Nanobody substitutions at a loop site on 2-aminomuconate deaminase

The target was the enzyme 2-aminomuconate deaminase, and the site was a patch of its surface formed almost entirely by loops. The binder was a nanobody (VHH). Every structure and outcome here came from computation rather than measurement.

Target sequence: MSTKEHESKNGNPIILADRAPALAHYPHGRIVNGMIYVSGISSRRLDNTYEGVKDNGDGTFDLDIKAQTKAVIENIKVILESAGATLDNVVDMTIFLTNMKDYGAMNEVYNQYFEAATGPSRTCVGVLSLPSPKLLIEIKAIALAPK

Starting nanobody: EVQLLESGGGEVQPGGSLRLSCAASGFTFSNAIMSWYRQAPGKQREWVSTIVPSGSTAYAESVKGRFTISRDNAKNTLYLQMSSLRAEDTAVYYCAAELLPGDPLLRQPGVPNGYWGQGTLVTVKP

Predicted starting complex, target first:
Amino acid sequence: MSTKEHESKNGNPIILADRAPALAHYPHGRIVNGMIYVSGISSRRLDNTYEGVKDNGDGTFDLDIKAQTKAVIENIKVILESAGATLDNVVDMTIFLTNMKDYGAMNEVYNQYFEAATGPSRTCVGVLSLPSPKLLIEIKAIALAPK
Amino acid sequence: EVQLLESGGGEVQPGGSLRLSCAASGFTFSNAIMSWYRQAPGKQREWVSTIVPSGSTAYAESVKGRFTISRDNAKNTLYLQMSSLRAEDTAVYYCAAELLPGDPLLRQPGVPNGYWGQGTLVTVKP
């Protein structure tokens, strides 16, 4: 859990020592005006490995969209829980896929976490790349802070 | 060509200190994720520490409070300051780099984004 609390004009950061460190100057999330803005989250781990990536040992990798989707949502959940929230607090998600062929398989996992009537609003788009060629998915989430 | 050259290994008594260095070339050092790994005899390679371009660091639980990772972007050098060394820290220590998007090297087809050094041996005497 984050032990750092640092007030600024744009609220309070969430910084977790047991999650992959940010690659630039941004926190895992930011709490402001009753909302939690979770940074874009991937399957990268603390030890700079990636969930859903199998190294074949010959310079190629097998990438697993379902494993990556699950890891991303679980990472977002951990960030929210550090602030006293849950996935039920999520109001909006933006999903970035490197290939829209993965849309169906991603949804199969996603639908295990959210229900139609209570799930967040959503956008899903294809992008050319993410900050590692090993990544198939990244998610940006916005949630209500708990009262 | 990417080169990662570790140095600073050697023999040390329990409780002692060593500083490992990794001289890097052939890629944009300041924008790479840099890590230390180690491999003890008969064991799998294990992660020790990472420093990312933002300067944020992460450590394996077994080394927290004893090891400090740092980087000097002007010298293209990664460091690992080791203190309070124990027999279980005996291993070959490897420098590793993961290049991020935008590195000119990655514009070439088929170029991997991850690289390893040859390692430096650290022996903590029993």
């Amino acid at each position: 859990m984050s032990t750092k609390e640092h007030e600024s004009k744009n609220g309070n950061p969430i910084i977790l020592a047991d999650r992959a460190p940010a690659l630039a100057h941004y926190p895992h999330g930011r709490i402001v005006n009753g909302m939690i803005y979770v940074s874009g989250i991937s399957s990268r781990r603390l030890d700079n490995t990636y969930e859903g990536v199998k190294d074949n040992g010959d310079g190629t990798f097998d990438l697993d969209i379902k494993a990556q989707t699950k890891a991303v949502i679980e990472n977002i959940k951990v960030i929210l829980e550090s602030a006293g929230a849950t996935l039920d607090n999520v109001v909006d998600m933006t999903i970035f896929l490197t290939n829209m062929k993965d849309y169906g398989a991603m949804n199969e996992v996603y639908n295990q976490y959210f229900e139609a009537a209570t799930g967040p609003s959503r956008t899903c788009v294809g992008v050319l790349s993410l900050p590692s060629p090993k990544l198939l998915i990244e998610i940006k989430a916005i949630a209500l802070a708990p009262k | 060509e990417v080169q990662l050259l570790e140095s600073g290994g050697g023999e040390v008594q329990p409780g002692g200190s060593l500083r490992l260095s990794c001289a890097a070339s052939g890629f944009t050092f300041s924008n790479a994720i840099m890590s230390w790994y180690r491999q003890a005899p008969g064991k799998q390679r294990e992660w020790v520490s990472t420093i990312v371009p933002s300067g944020s660091t992460a450590y394996a639980e077994s080394v927290k409070g004893r090891f400090t990772i740092s980087r000097d972007n002007a010298k293209n050098t990664l460091y690992l300051q080791m203190s309070s060394l124990r027999a279980e820290d005996t291993a070959v220590y490897y420098c590793a780099a993961e290049l991020l998007p935008g590195d000119p090297l990655l514009r070439q087809p088929g170029v991997p984004n991850g690289y390893w050094g040859q390692g430096t041996l650290v022996t903590v005497k029993p």

Numbering runs sequentially along each chain rather than by an antibody scheme. At the start, the binder's CDR2 residues V52 and S54 lay along the target's P21–H25 loop. Binder I33, W47, A58 and E98 met the target's L46–Y50 stretch, while P101 and N113 in CDR3 reached target P131 and P133. Each trial was made from and compared with the template, meaning the best design up to that point. All substitutions were in the binder.

1. P101G + N113D changed the CDR3 residues that rested against target P131 and P133, respectively. The modelled interface deteriorated, and the template was kept. G101 formed a backbone hydrogen bond with P131 in place of the proline's packing, and D113 only grazed P133. Reduced nonpolar contact with the target's prolines may explain the result, although neither substitution was tested alone.

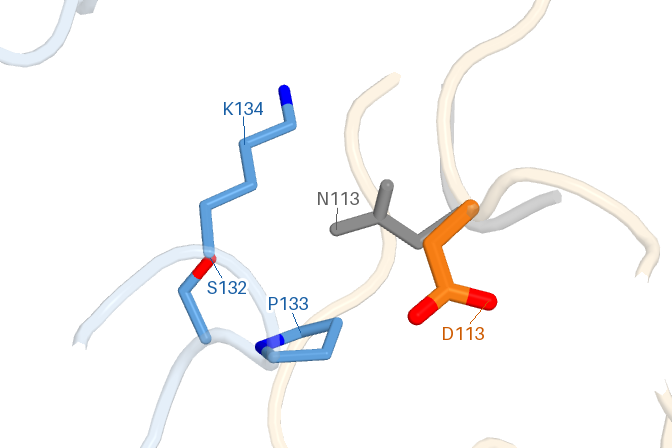
N113D near target S132, P133 and K134, with the old side chain in gray, the new one in orange and target residues in blue. Only one of the repeated predictions is pictured each time, with dashes for its possible hydrogen bonds; the description keeps to bonds found in a majority of the models.

2. In I33V + P53Y + S54F, the original CDR1 isoleucine had touched target L23 and N48, and P53 had brushed L23. S54 had contacted target A24 and hydrogen-bonded to A22 through its hydroxyl and to L23 and H25 through its backbone. The combination was predicted to be strongly deleterious. The nanobody could no longer be placed reliably, so its contacts were unknown. Two aromatic rings may have crowded a closely fitted loop.

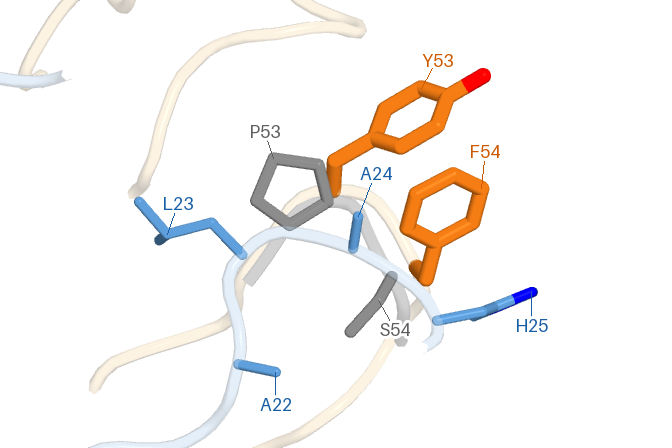
S54F and P53Y beside target A22, L23, A24 and H25.

3. P101W replaced a CDR3 proline whose only partner was target P131. This was predicted to strengthen binding, and the variant became the template. W101 lay against target S129, P131, S132 and P133, hydrogen-bonded to the L130 backbone, and paired its own backbone with that of P131. Binder L100 and L106 also gained contacts on this loop. The broad indole probably covered surface beyond proline's reach, and unlike proline, tryptophan has a backbone NH to donate.

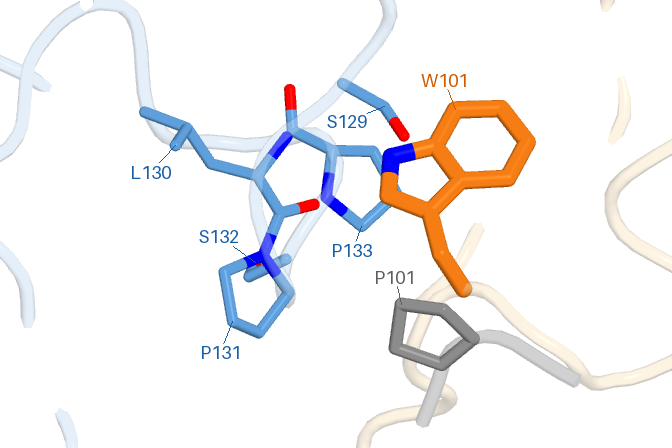
P101W and the target segment from S129 to P133.

4. E98Q + L99V altered neighbouring CDR3 residues. In the template, E98 hydrogen-bonded to target N48, Y50 and S132, leaned on Y50 and formed a salt bridge with K134, whereas L99 hardly reached P133. The modelled interface deteriorated sharply, and no dependable placement emerged. Glutamine has glutamate's shape without its charge, so loss of the salt bridge was a plausible cause, though L99V may have contributed.

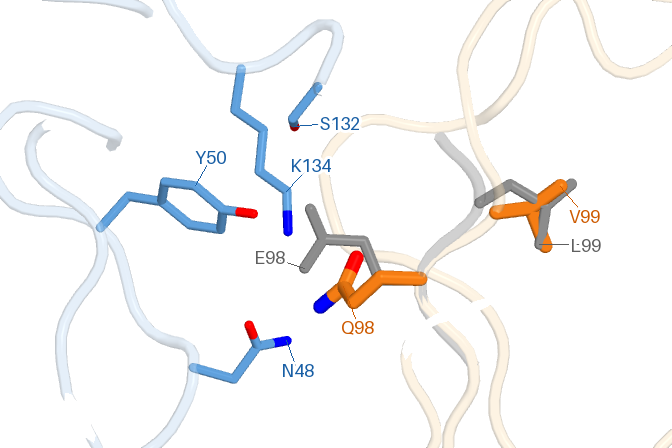
E98Q and L99V, overlaid on the template's pose, with target N48, Y50, S132 and K134.

5. V52I + S54R + G114R changed a valine touching target P21 and L23, the serine bonded to the same loop, and a CDR3 glycine with no consistent partner. Predicted binding weakened greatly, and the nanobody's position became uncertain. The larger CDR2 side chains may not have fitted against the loop, but their effect could not be separated from that of the added positive charge.

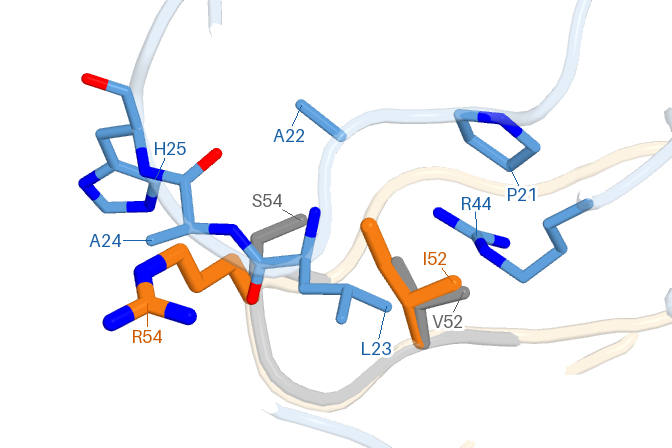
S54R and V52I, superimposed on the template's pose, with target P21–H25 and R44.

6. I33V + S54L + S56Y shortened the residue against target L23 and N48, removed the hydroxyl bonded to target A22, and enlarged a CDR2 serine that skimmed P21 and A22. The set was predicted to be highly deleterious. No trustworthy complex was available to explain why, although extra bulk in CDR2 was again a candidate.

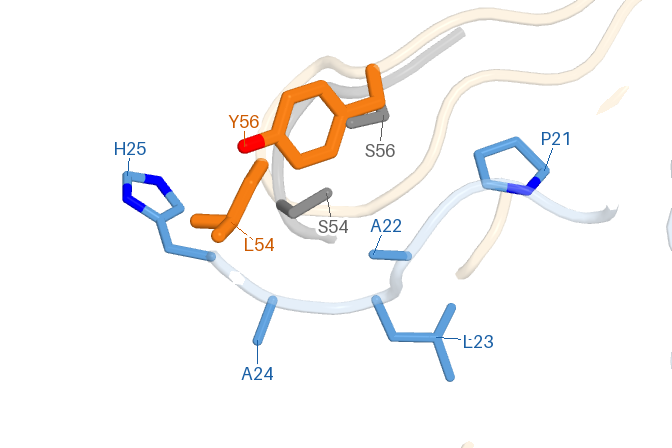
S54L and S56Y alongside target P21–H25.

7. S54T added a single methyl group to the serine that hydrogen-bonded to target A22, L23 and H25. The modelled interface deteriorated. T54 rested against A24 and H25 but made none of those hydrogen bonds. Keeping a hydroxyl was therefore not enough, probably because the branched side chain kept CDR2 from aligning with the target's backbone.

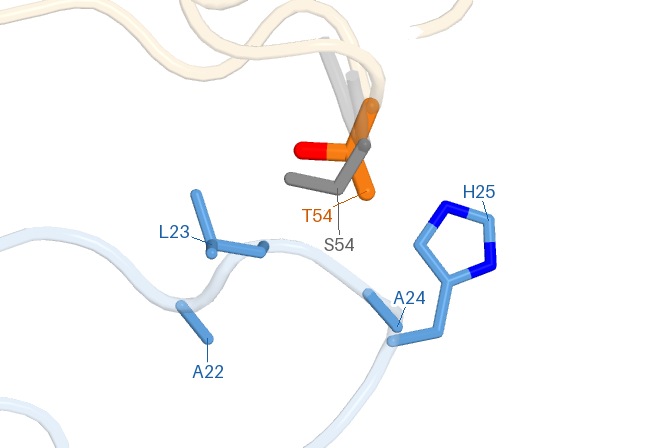
S54T next to target A22, L23, A24 and H25.

8. T50K + S54F replaced a CDR2 threonine in marginal contact with target D47 and N48, together with the serine on the target's A22–H25 segment. The pair was predicted to weaken binding severely. With the placement unreliable, there was no evidence that the lysine paired with D47. The result resembled the earlier trials with bulky residues at position 54, without isolating either substitution.

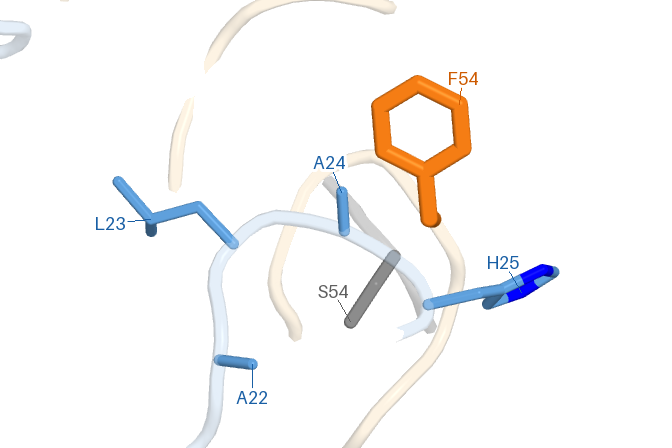
S54F with the target's A22–H25 segment.

9. In I33M + L100I + P112N, the outgoing residues had contacted target L23 and N48 (I33), P131 and S132 (L100), and G59 (P112). The modelled interface deteriorated markedly. M33 additionally reached target R44 and N112 gained a backbone hydrogen bond to G59, but I100 lost contact with S132 and binder E98 lost its hydrogen bond to that residue. Disturbance around S132 may have outweighed the gains.

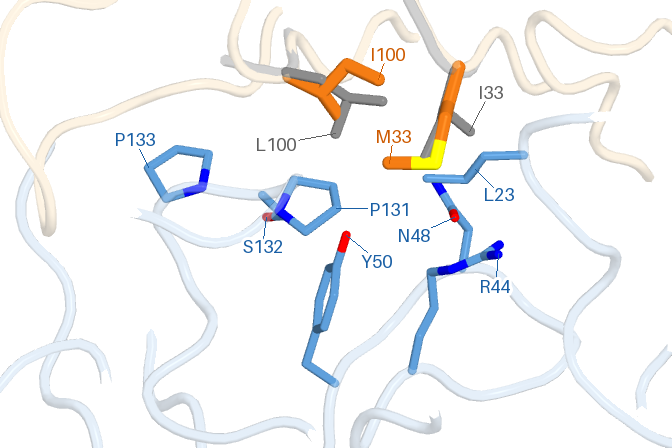
I33M and L100I among target L23, R44, N48, Y50 and P131–P133.

10. L99I + R107D changed a CDR3 leucine that just brushed target P133 and an arginine with no lasting target contact. The pair was predicted to be beneficial and was carried into the template. I99 remained marginal, D107 found no steady partner, and binder W101 lost its hydrogen bond to target L130. The contacts did not explain the gain; an effect on CDR3 shape or overall charge was possible.

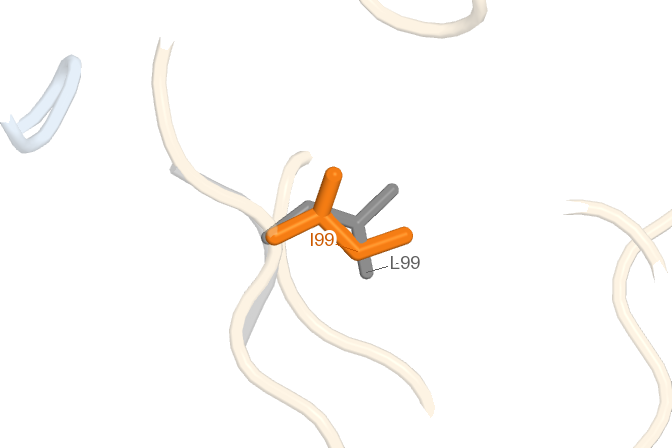
L99I, with no target residue close enough to be drawn.

11. S54D + E98K + N113D acted on all three main target loops. S54 had lain along target A22–H25, E98 had bonded to N48, Y50, S132 and K134, and N113 had touched P133. Binding was predicted to be much weaker, and the complex could not be modelled with confidence. A lysine at position 98 would be expected to repel target K134, although either aspartate could also have been costly.

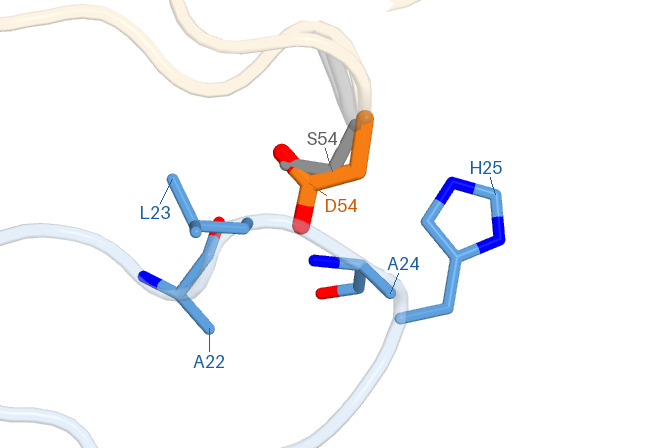
S54D, laid onto the template's pose, beside target A22–H25.

12. I99L + Q108K + G114D restored leucine at a position grazing target P133 and changed two CDR3 residues that lacked stable contacts. The modelled interface improved, and this variant became the template. D114 formed a salt bridge with target K134, while the contacts at positions 99 and 108 were unchanged. A second carboxylate for that lysine, alongside binder E98, was the most visible explanation, but G114D was never tested alone.

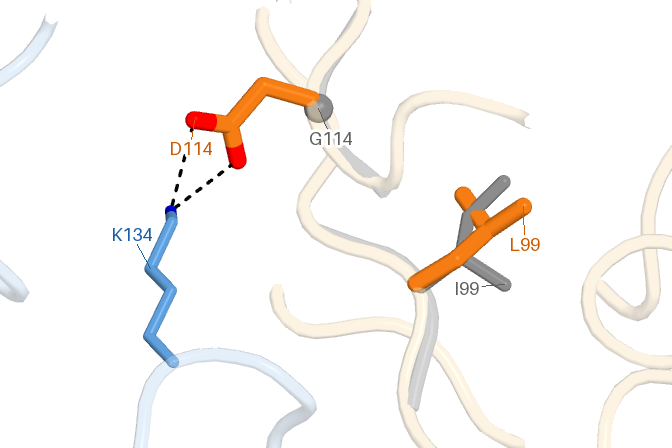
G114D and I99L with target K134.

13. W101P returned proline to the position where tryptophan covered target S129 and P131–P133 and made a backbone hydrogen bond with P131. The reversal was predicted to be strongly deleterious. P101 touched only P131, without the hydrogen bond. Binder L100 exchanged target P131 and S132 for L23, and binder S54 lost its packing against L23. Together with trial 3, this suggested that tryptophan both supplied contact and helped position its neighbour.

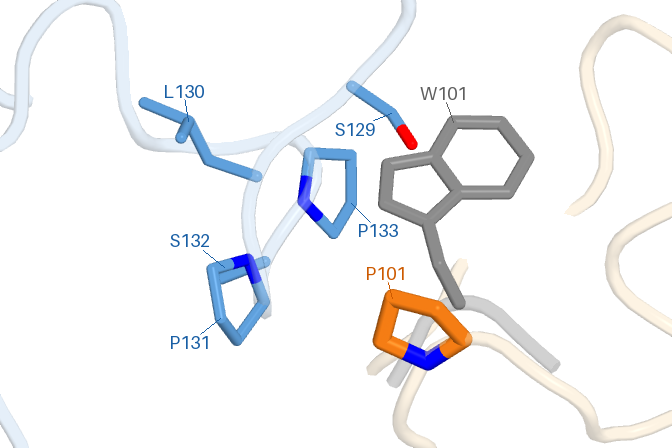
W101P against target S129–P133.

14. W101Y + N113L exchanged the ring on the target's S129–P133 segment and replaced the asparagine beside P133. The combination was predicted to be roughly neutral, so the template stayed. Y101 reproduced the tryptophan's contacts, and L113 reached target F61 and K134 as well as P133. However, binder E98 lost its bond to target S132, and L100 traded P131 for L23. Tyrosine seemed a workable alternative, though opposing effects may have cancelled.

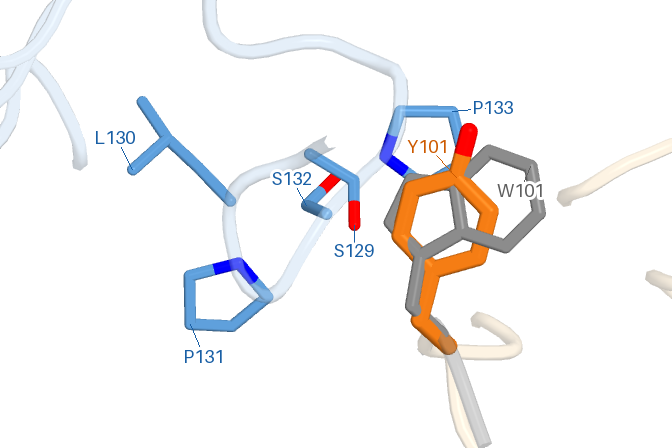
W101Y beside target S129, L130, P131, S132 and P133.

15. L99V + P112L changed CDR3 residues that only skimmed target P133 and G59, respectively. The modelled interface deteriorated substantially. L112 settled against G59, V99 had no persistent contact, and binder L100 lost target P131. These small shifts hardly accounted for so large an effect. Removing a rigid proline or introducing valine may have changed the preferred shape of CDR3.

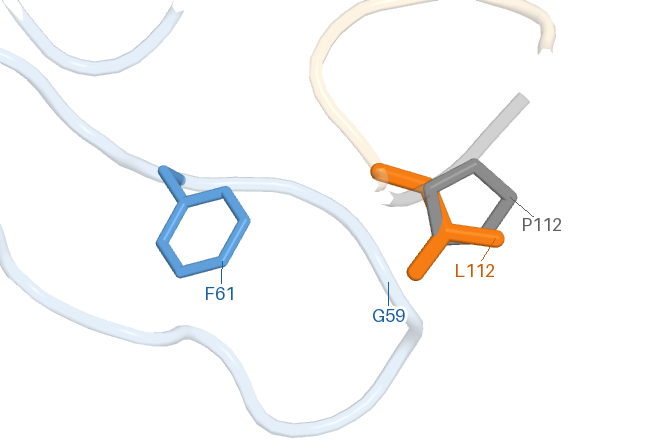
P112L near target G59 and F61.

16. S54G + L100F + N113D replaced the residues contacting target A22–H25, P131 and S132, and P133, respectively. Together they were predicted to weaken binding greatly. F100 added contact with target L23, and D113 formed a salt bridge with K134. G54 kept the backbone hydrogen bonds but lost the bond to A22 and the packing against L23 and A24, while binder E98 lost its bond to target S132. The new contacts apparently did not make up for these losses.

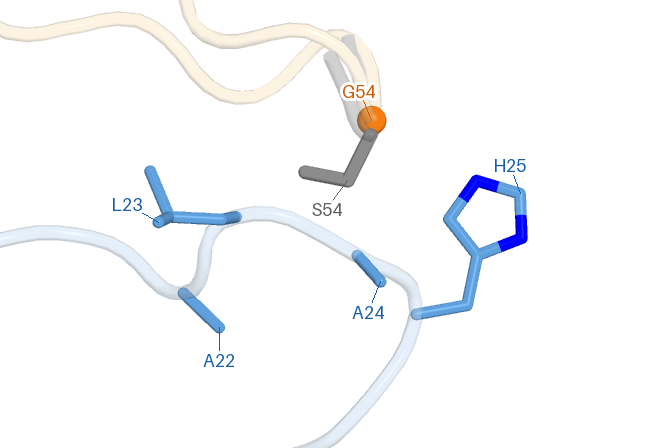
S54G alongside target A22, L23, A24 and H25.

The best design was the template from trial 12, which carried P101W + R107D + Q108K + G114D relative to the start. Its interface was modelled with confidence, and its predicted binding was far stronger than that of the starting nanobody.

Final nanobody: EVQLLESGGGEVQPGGSLRLSCAASGFTFSNAIMSWYRQAPGKQREWVSTIVPSGSTAYAESVKGRFTISRDNAKNTLYLQMSSLRAEDTAVYYCAAELLWGDPLLDKPGVPNDYWGQGTLVTVKP

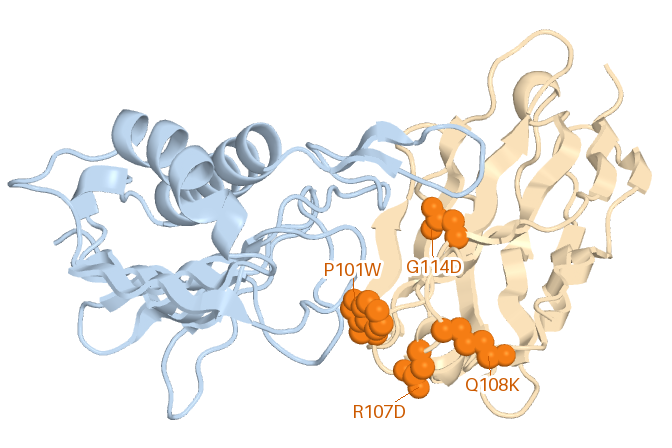
The whole final complex, with the target in pale blue, the binder in pale orange and the side chains that differ from the start as orange spheres.

Against this target, the predictions favored a large aromatic residue at binder position 101 to cover the S129–P133 loop, with tryptophan best supported and tyrosine plausible. At position 54 they favored serine, whose small side chain could bond to the target's A22 backbone; even threonine fared worse. On evidence from combined substitutions, they also favored acidic residues facing target K134: glutamate at 98, which reached N48, Y50 and S132 as well, and aspartate at 114. Binder I33, W47, V52, A58, L100 and N113 supplied the surrounding packing, although none was varied alone.

The predictions disfavored proline at 101 and every variant that replaced S54 or removed the negative charge at 98. Combinations containing L99V, N113D or a replacement of L100 or P112 also fared poorly, with individual blame unresolved. Added contacts did not improve the modelled interface in any variant that gave up hydrogen bonds from S54 or E98.